Biochemist: The target is peptidyl-tRNA hydrolase from Pseudomonadota: MSHDSMTPAGTATARRIIVVYRADLPMMTRAKGEVQFGHAVAGLLHQTDAALFAAYMADGQPKISMEVGSLNDLLRIQAKAFRRGVTAFLVEDAAHTVFDQPTITCIGLGPMTKTDGNSITRGAKMRS

The starting binder is: MPFEGDLHINQNPVEKGTDVKLRATATRDGFSYDWEFKKGQKVEDVEIIARKIGSSEEVPIDEKMKEYLLKKIQELVDNLGLN

Structural biologist: Every structure and binding outcome here comes from computation rather than measurement.

Biochemist: Would ordering p.Leu7Ile, p.His8Tyr and p.Ile9Asn together give me a better binder than I have now?

Structural biologist: No, a worse one, by prediction. In the binder's first strand, Leu7 and Ile9 pair backbone to backbone with target Glu92 and Leu90, while His8 rests on target His39, Phe89 and Val91. The variant shifts and loses that pairing. Ile7 settles on Phe89, but Tyr8 and Asn9 only graze the target.

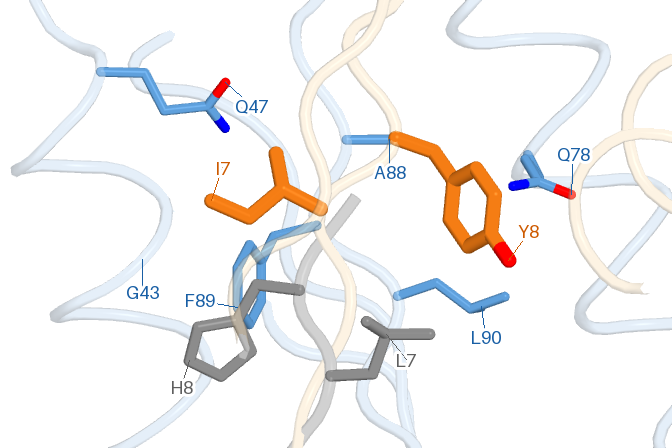
p.His8Tyr and p.Leu7Ile near target Ala88, Phe89 and Leu90, the old binder overlaid on the new pose, with old side chains gray, new ones orange and target residues blue. Throughout, dashed lines are the polar contacts of just the one model drawn; the text follows the consensus of the predictions, so the two can differ.

Biochemist: Will p.Gln11Arg with p.Leu76Met let the binder engage the target more strongly?

Structural biologist: No, far less strongly in the model, which finds no reliable pose. In the running best, Gln11 on the first strand pairs with target Ala88 and hydrogen-bonds to the backbone of target Gln78, where the binder's helical Leu76 also packs. Arginine may be too long for that bond.

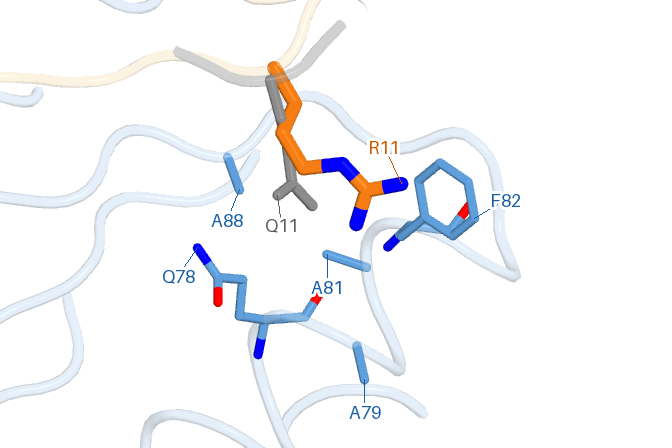
p.Gln11Arg near target Gln78 and Ala88, overlaid on the earlier pose.

Biochemist: Do p.His8Gly, p.Asn12Ser and p.Leu80Ala favour binding or disfavour it?

Structural biologist: They are predicted to disfavour it heavily, leaving no trustworthy pose. Asn12, on the first strand, hardly meets the target. But glycine removes the ring at 8, and alanine trims the helix's Leu80, which covers target Ala79 and Phe82. Lost packing is the likely cost.

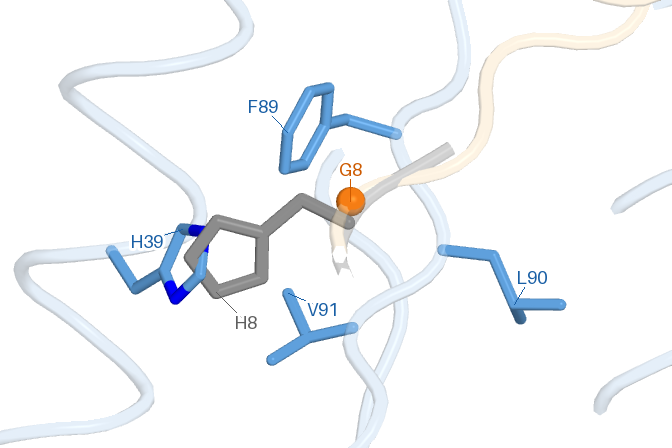
p.His8Gly beside target His39, Phe89 and Val91.

Biochemist: Would p.Arg28Lys with p.Tyr68Glu be a better binder to order?

Structural biologist: No, it is expected to be worse. Position 28, on the second strand, is marginal with either residue. The helix's Tyr68 hydrogen-bonds to target Glu92, whereas Glu68 makes no lasting contact, perhaps because like charges repel. Binder Asn12 gains a hydrogen bond to target Thr87, but Leu76 leaves target Gln78.

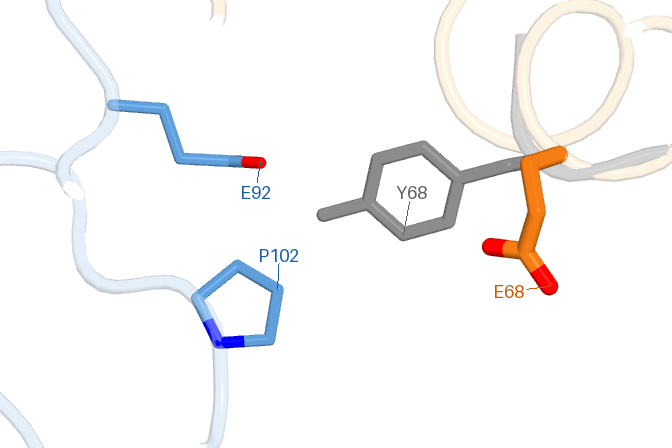
p.Tyr68Glu near target Glu92 and Pro102.

Biochemist: Will p.Tyr68Arg, p.Asn79Val and p.Leu80Trp strengthen engagement?

Structural biologist: No, predicted engagement is far weaker, with no dependable pose. All sit in the helix. Asn79 hydrogen-bonds to target Gln78 and the backbone of target Leu75, which valine's side chain cannot do. Tryptophan may also crowd Leu80's site, and Tyr68's hydroxyl is gone.

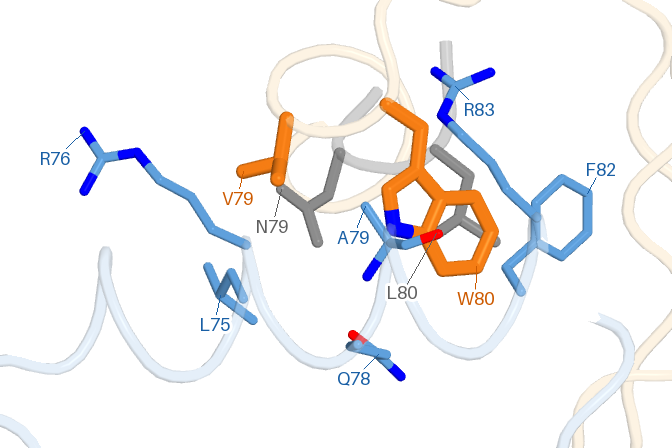
p.Leu80Trp and p.Asn79Val near target Leu75, Gln78, Ala79 and Phe82.

Biochemist: Do p.Leu80Glu and p.Leu82Val favour binding?

Structural biologist: They strongly disfavour it, the prediction says, and no convincing pose emerges. Binder Leu80 and Leu82, in the loop after the helix, both lie against target Phe82. A charge and a shorter side chain probably cover that hydrophobic ring poorly.

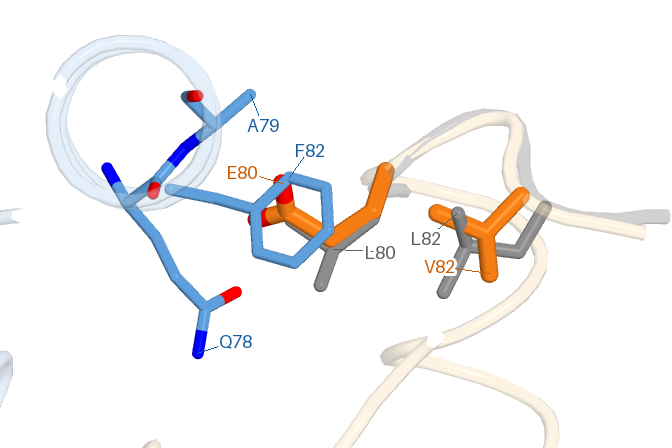
p.Leu80Glu and p.Leu82Val near target Ala79 and Phe82, overlaid on the earlier pose.

Biochemist: Would ordering p.Gln11Lys with p.Pro13Leu get me a better binder?

Structural biologist: No, a much worse one is predicted, without a settled pose. Lysine lacks the amide Gln11 offers to target Gln78's backbone. Pro13 rests on target Gly85, and leucine may loosen that binder loop.

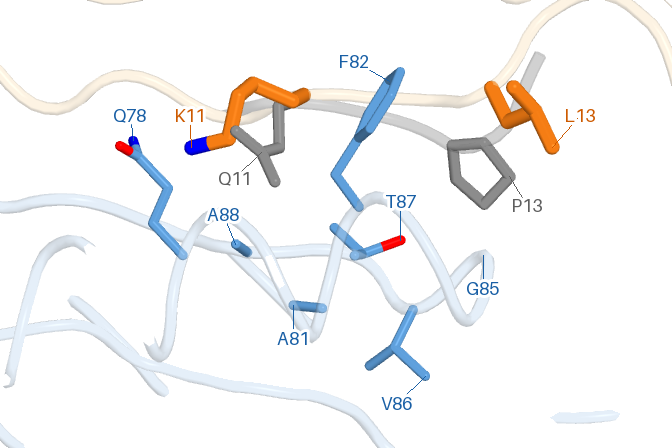
p.Gln11Lys and p.Pro13Leu near target Gln78, Gly85 and Ala88, overlaid on the earlier pose.

Biochemist: Will p.Arg28His, p.Lys72Ser and p.Asn79His make the binder hold more strongly?

Structural biologist: No, much less strongly as modelled, and its placement is uncertain. Arg28 only brushes target Glu92, but the helix's Lys72 forms a salt bridge with it, which serine cannot. Histidine may also fit Asn79's hydrogen bonds badly.

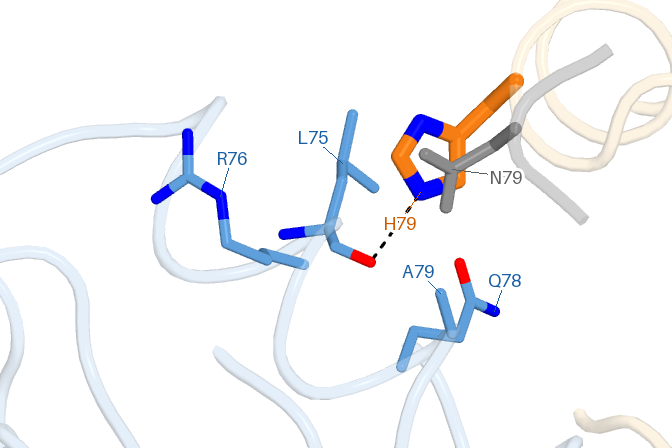
p.Asn79His near target Leu75 and Gln78.

Biochemist: Do p.Asn10Ser and p.Asn12Arg favour binding or disfavour it?

Structural biologist: They favour it in the prediction, and this becomes the running best. On the first strand, Asn10 packs against target Gln47 and Phe89; Ser10 keeps Phe89 and hydrogen-bonds to Gln47. Arg12 reaches further than Asn12, both bonding to Gln47 and lying against it. Engaging that amide plausibly helps, though this step cannot divide the credit.

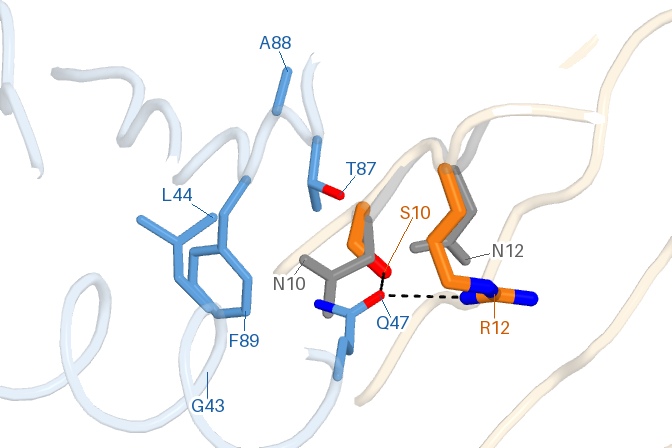
p.Asn10Ser and p.Asn12Arg near target Gln47, Thr87 and Phe89.

Biochemist: Would adding p.Pro13Gly, p.Tyr68His and p.Asn79Asp give me a better binder?

Structural biologist: No, a far worse one, by prediction. His68 still hydrogen-bonds to target Glu92, but Gly13 gives up proline's packing on target Gly85 and Thr87. Asp79 loses asparagine's hydrogen bonds, as suits a carboxylate that cannot donate to a backbone carbonyl. Binder Arg12 also releases target Gln47.

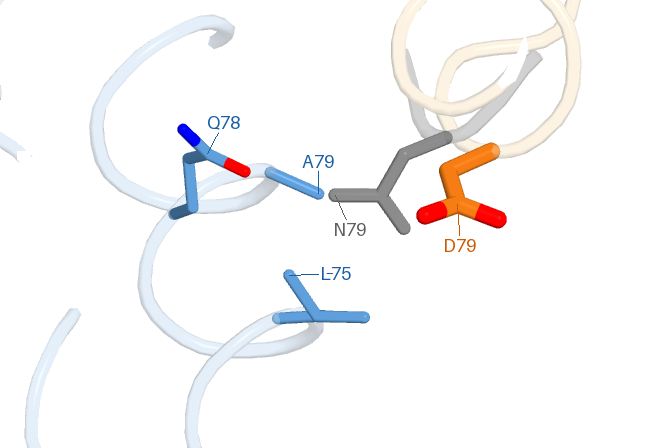
p.Asn79Asp near target Leu75, Gln78 and Ala79.

Biochemist: Will p.Lys21Ala, p.Leu22Lys and p.Leu82Ile tighten engagement?

Structural biologist: No, computed engagement is far weaker, with no credible pose. On the binder's second strand, Lys21 skims target Phe82, while Leu22 packs against it, as does binder Leu82. Adding charge and changing the branching may spoil that hydrophobic cluster.

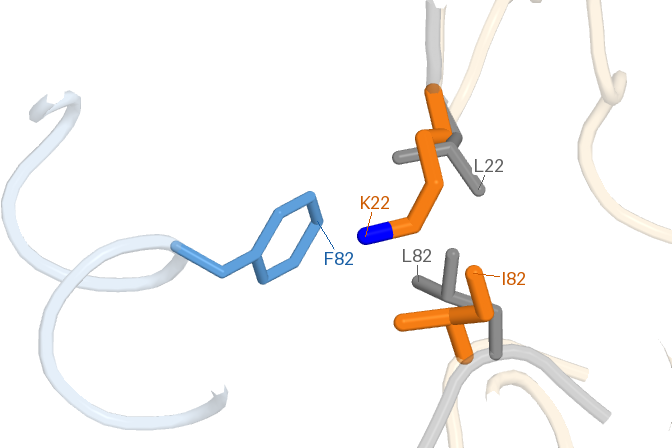
p.Leu22Lys and p.Leu82Ile around target Phe82, overlaid on the earlier pose.

Biochemist: Do p.Asp6Trp and p.Leu76Ser help binding or hinder it?

Structural biologist: They hinder it greatly in the model. Asp6, in the binder's opening loop, hydrogen-bonds to target Ala94's backbone but sits beside the like-charged target Asp93. Trp6 trades the bond and the repulsion for packing on target Gln36, Val91, Glu92 and Asp93. Ser76 scarcely reaches target Gln78, and binder Gln11's contacts rearrange. Those losses may outweigh the new packing.

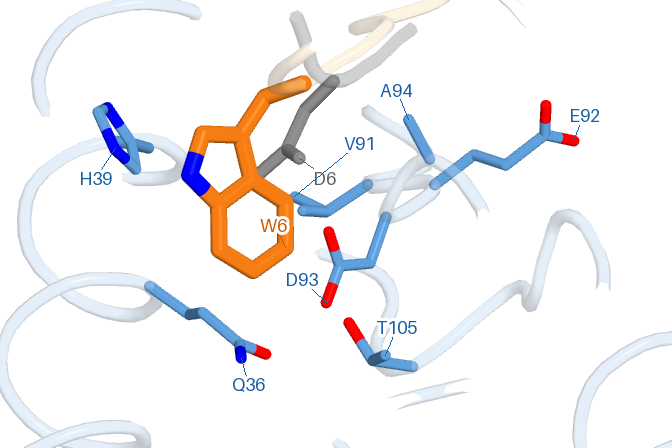
p.Asp6Trp near target Gln36, Val91, Glu92 and Asp93.

Biochemist: Should I order p.Asp6Gln, p.Gln11Arg and p.Leu80Lys for a better binder?

Structural biologist: No, it is predicted to be far worse, with no reliable pose. Gln6 would remove the repulsion from target Asp93, but positive charges replace both Gln11's amide and Leu80's hydrophobic contact, which probably matters more.

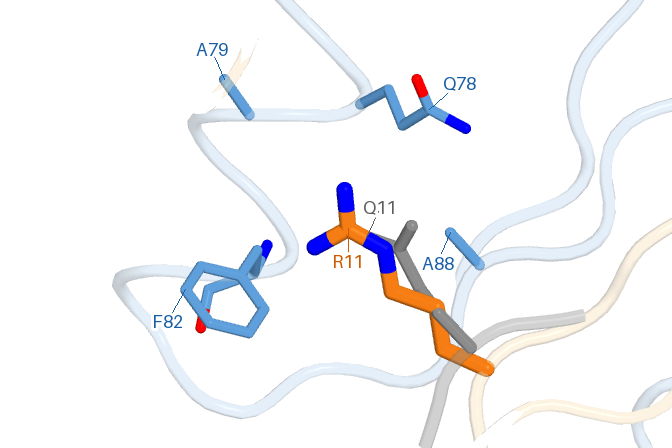
p.Gln11Arg near target Gln78, Phe82 and Ala88, overlaid on the earlier pose.

Biochemist: Will p.Glu4Gln, p.Leu7Gly and p.Leu80Ser let it engage more strongly?

Structural biologist: No, far less strongly, by prediction. Loop position 4 only grazes target Ala94 either way. Gly7 keeps the backbone pairing with target Glu92 but loses the packing. Ser80 retains target Ala79 and gains a backbone hydrogen bond to target Arg83, yet abandons Gln78 and Phe82. New polar contacts seem a poor exchange for the leucines.

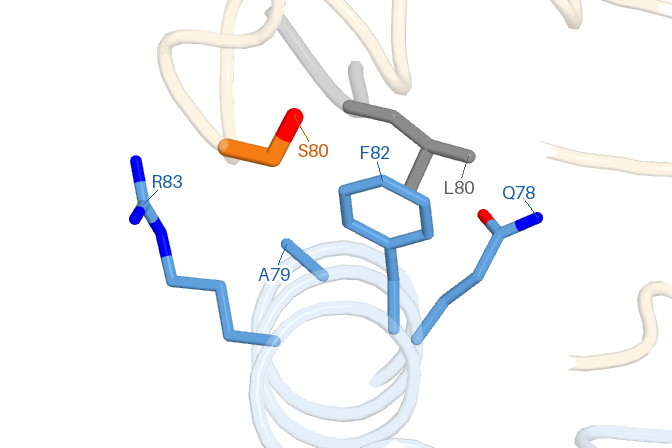
p.Leu80Ser near target Ala79, Phe82 and Arg83.

Biochemist: Do p.Ile9Thr and p.Asn79Gln favour binding or disfavour it?

Structural biologist: They are computed to disfavour it sharply. Thr9 still pairs with target Leu90, and Gln79 still bonds to target Leu75's backbone, though no longer to Gln78. Binder Ser10 and Leu76 lose packing on target Phe89 and Gln78. These modest changes don't fully explain so large a drop.

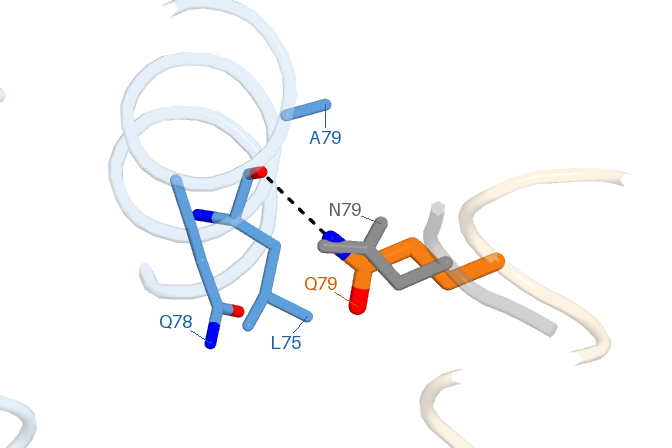
p.Asn79Gln near target Leu75 and Gln78.

Biochemist: Would ordering p.Gly5Ala with p.Ile9Tyr improve on my binder?

Structural biologist: No, the predicted binder is much worse. Loop residue Gly5 brushes target Ala94, while Ala5 makes no stable contact. Tyr9 loses the pairing with target Leu90, and binder Asp6 and Gln11 lose their bonds to the backbones of target Ala94 and Gln78. The bulky ring may unseat the strand.

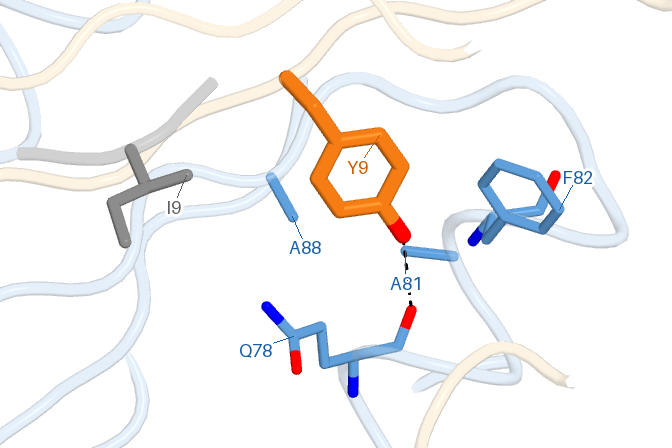
p.Ile9Tyr near target Gln78, Phe82 and Ala88, the old binder overlaid on the new pose.

Biochemist: Will p.Glu4Lys and p.Gln11Lys give stronger engagement?

Structural biologist: No, far weaker in the model. Position 4 stays peripheral, but the binder shifts. Lys11 lies on target Gly85, without glutamine's bonds to target Gln78 and Ala88, and binder Asp6 moves from target Asp93 and Ala94 to Phe89. Gln11 may help set the strand's register.

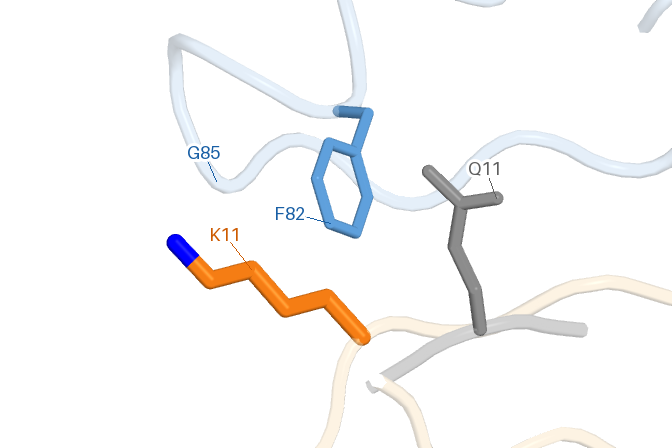
p.Gln11Lys near target Phe82 and Gly85, the old binder overlaid on the new pose.

Biochemist: Do p.His8Phe, p.Ser10Leu and p.Ala50Pro favour binding or disfavour it?

Structural biologist: They favour it, by prediction, giving a new running best. Phe8 keeps histidine's packing on target His39, Phe89 and Val91 with a less polar ring. Leu10 gives up serine's hydrogen bond but packs on target Gln47, Thr87 and Phe89, while binder Arg12 keeps its bond to Gln47 without the packing. Position 50, on the fourth strand, stays off the interface. Better hydrophobic cover of Phe89 is a plausible cause, though no substitution is isolated.

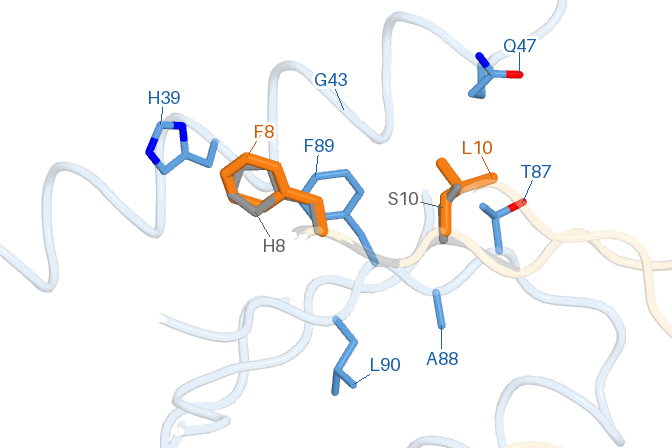
p.His8Phe and p.Ser10Leu near target His39, Gln47, Thr87 and Phe89.

Biochemist: Would adding p.Ile9Thr, p.Lys21Ile and p.Lys72Tyr give me a better binder?

Structural biologist: No, a far worse one is expected, with no trustworthy pose. Lys21 is marginal, but tyrosine cannot form Lys72's salt bridge to target Glu92, and threonine makes the pairing strand more polar at 9. Either could contribute.

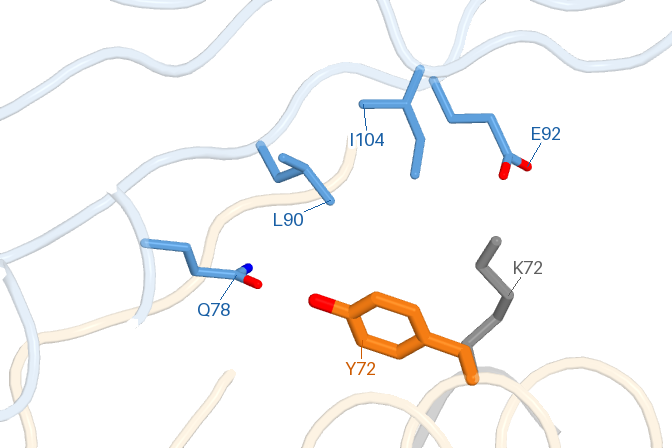
p.Lys72Tyr near target Leu90, Glu92 and Ile104, overlaid on the earlier pose.

Biochemist: Which design comes out best overall?

Structural biologist: The one carrying p.His8Phe, p.Asn10Leu, p.Asn12Arg and p.Ala50Pro relative to the start. It is predicted to bind far better than the starting design, with a confidently modelled interface.

Its sequence is: MPFEGDLFILQRPVEKGTDVKLRATATRDGFSYDWEFKKGQKVEDVEIIPRKIGSSEEVPIDEKMKEYLLKKIQELVDNLGLN

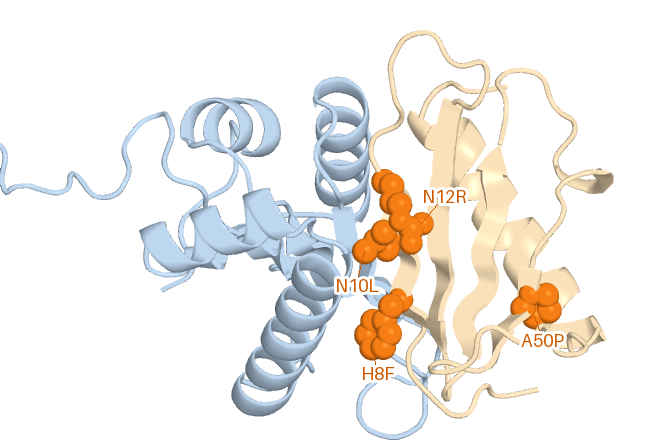
The final complex, with the target pale blue, the binder pale orange and side chains that differ from the start as orange spheres.

Biochemist: What does this target want from a binder?

Structural biologist: The predictions favour a strand whose Leu7, Ile9 and Gln11 pair with target Glu92, Leu90 and Ala88, with Gln11 also reaching target Gln78's backbone. Along it, they favour Phe8 and Leu10 over target Phe89, Arg12 bonding to target Gln47, and Pro13 against target Gly85 and Thr87. Binder leucines 22, 80 and 82 enclose target Phe82, and Leu76 rests on target Gln78. The helix supplies Tyr68 and Lys72 for target Glu92, and Asn79's short amide for target Leu75 and Gln78.

They argue against positive charge at 11, glycine at 7, 8 or 13, polar or bulky residues at 9, charge around target Phe82, an acid at 68, and replacing Lys72, Asn79 or Leu80. Because the substitutions always come in groups, each single-position preference remains an inference.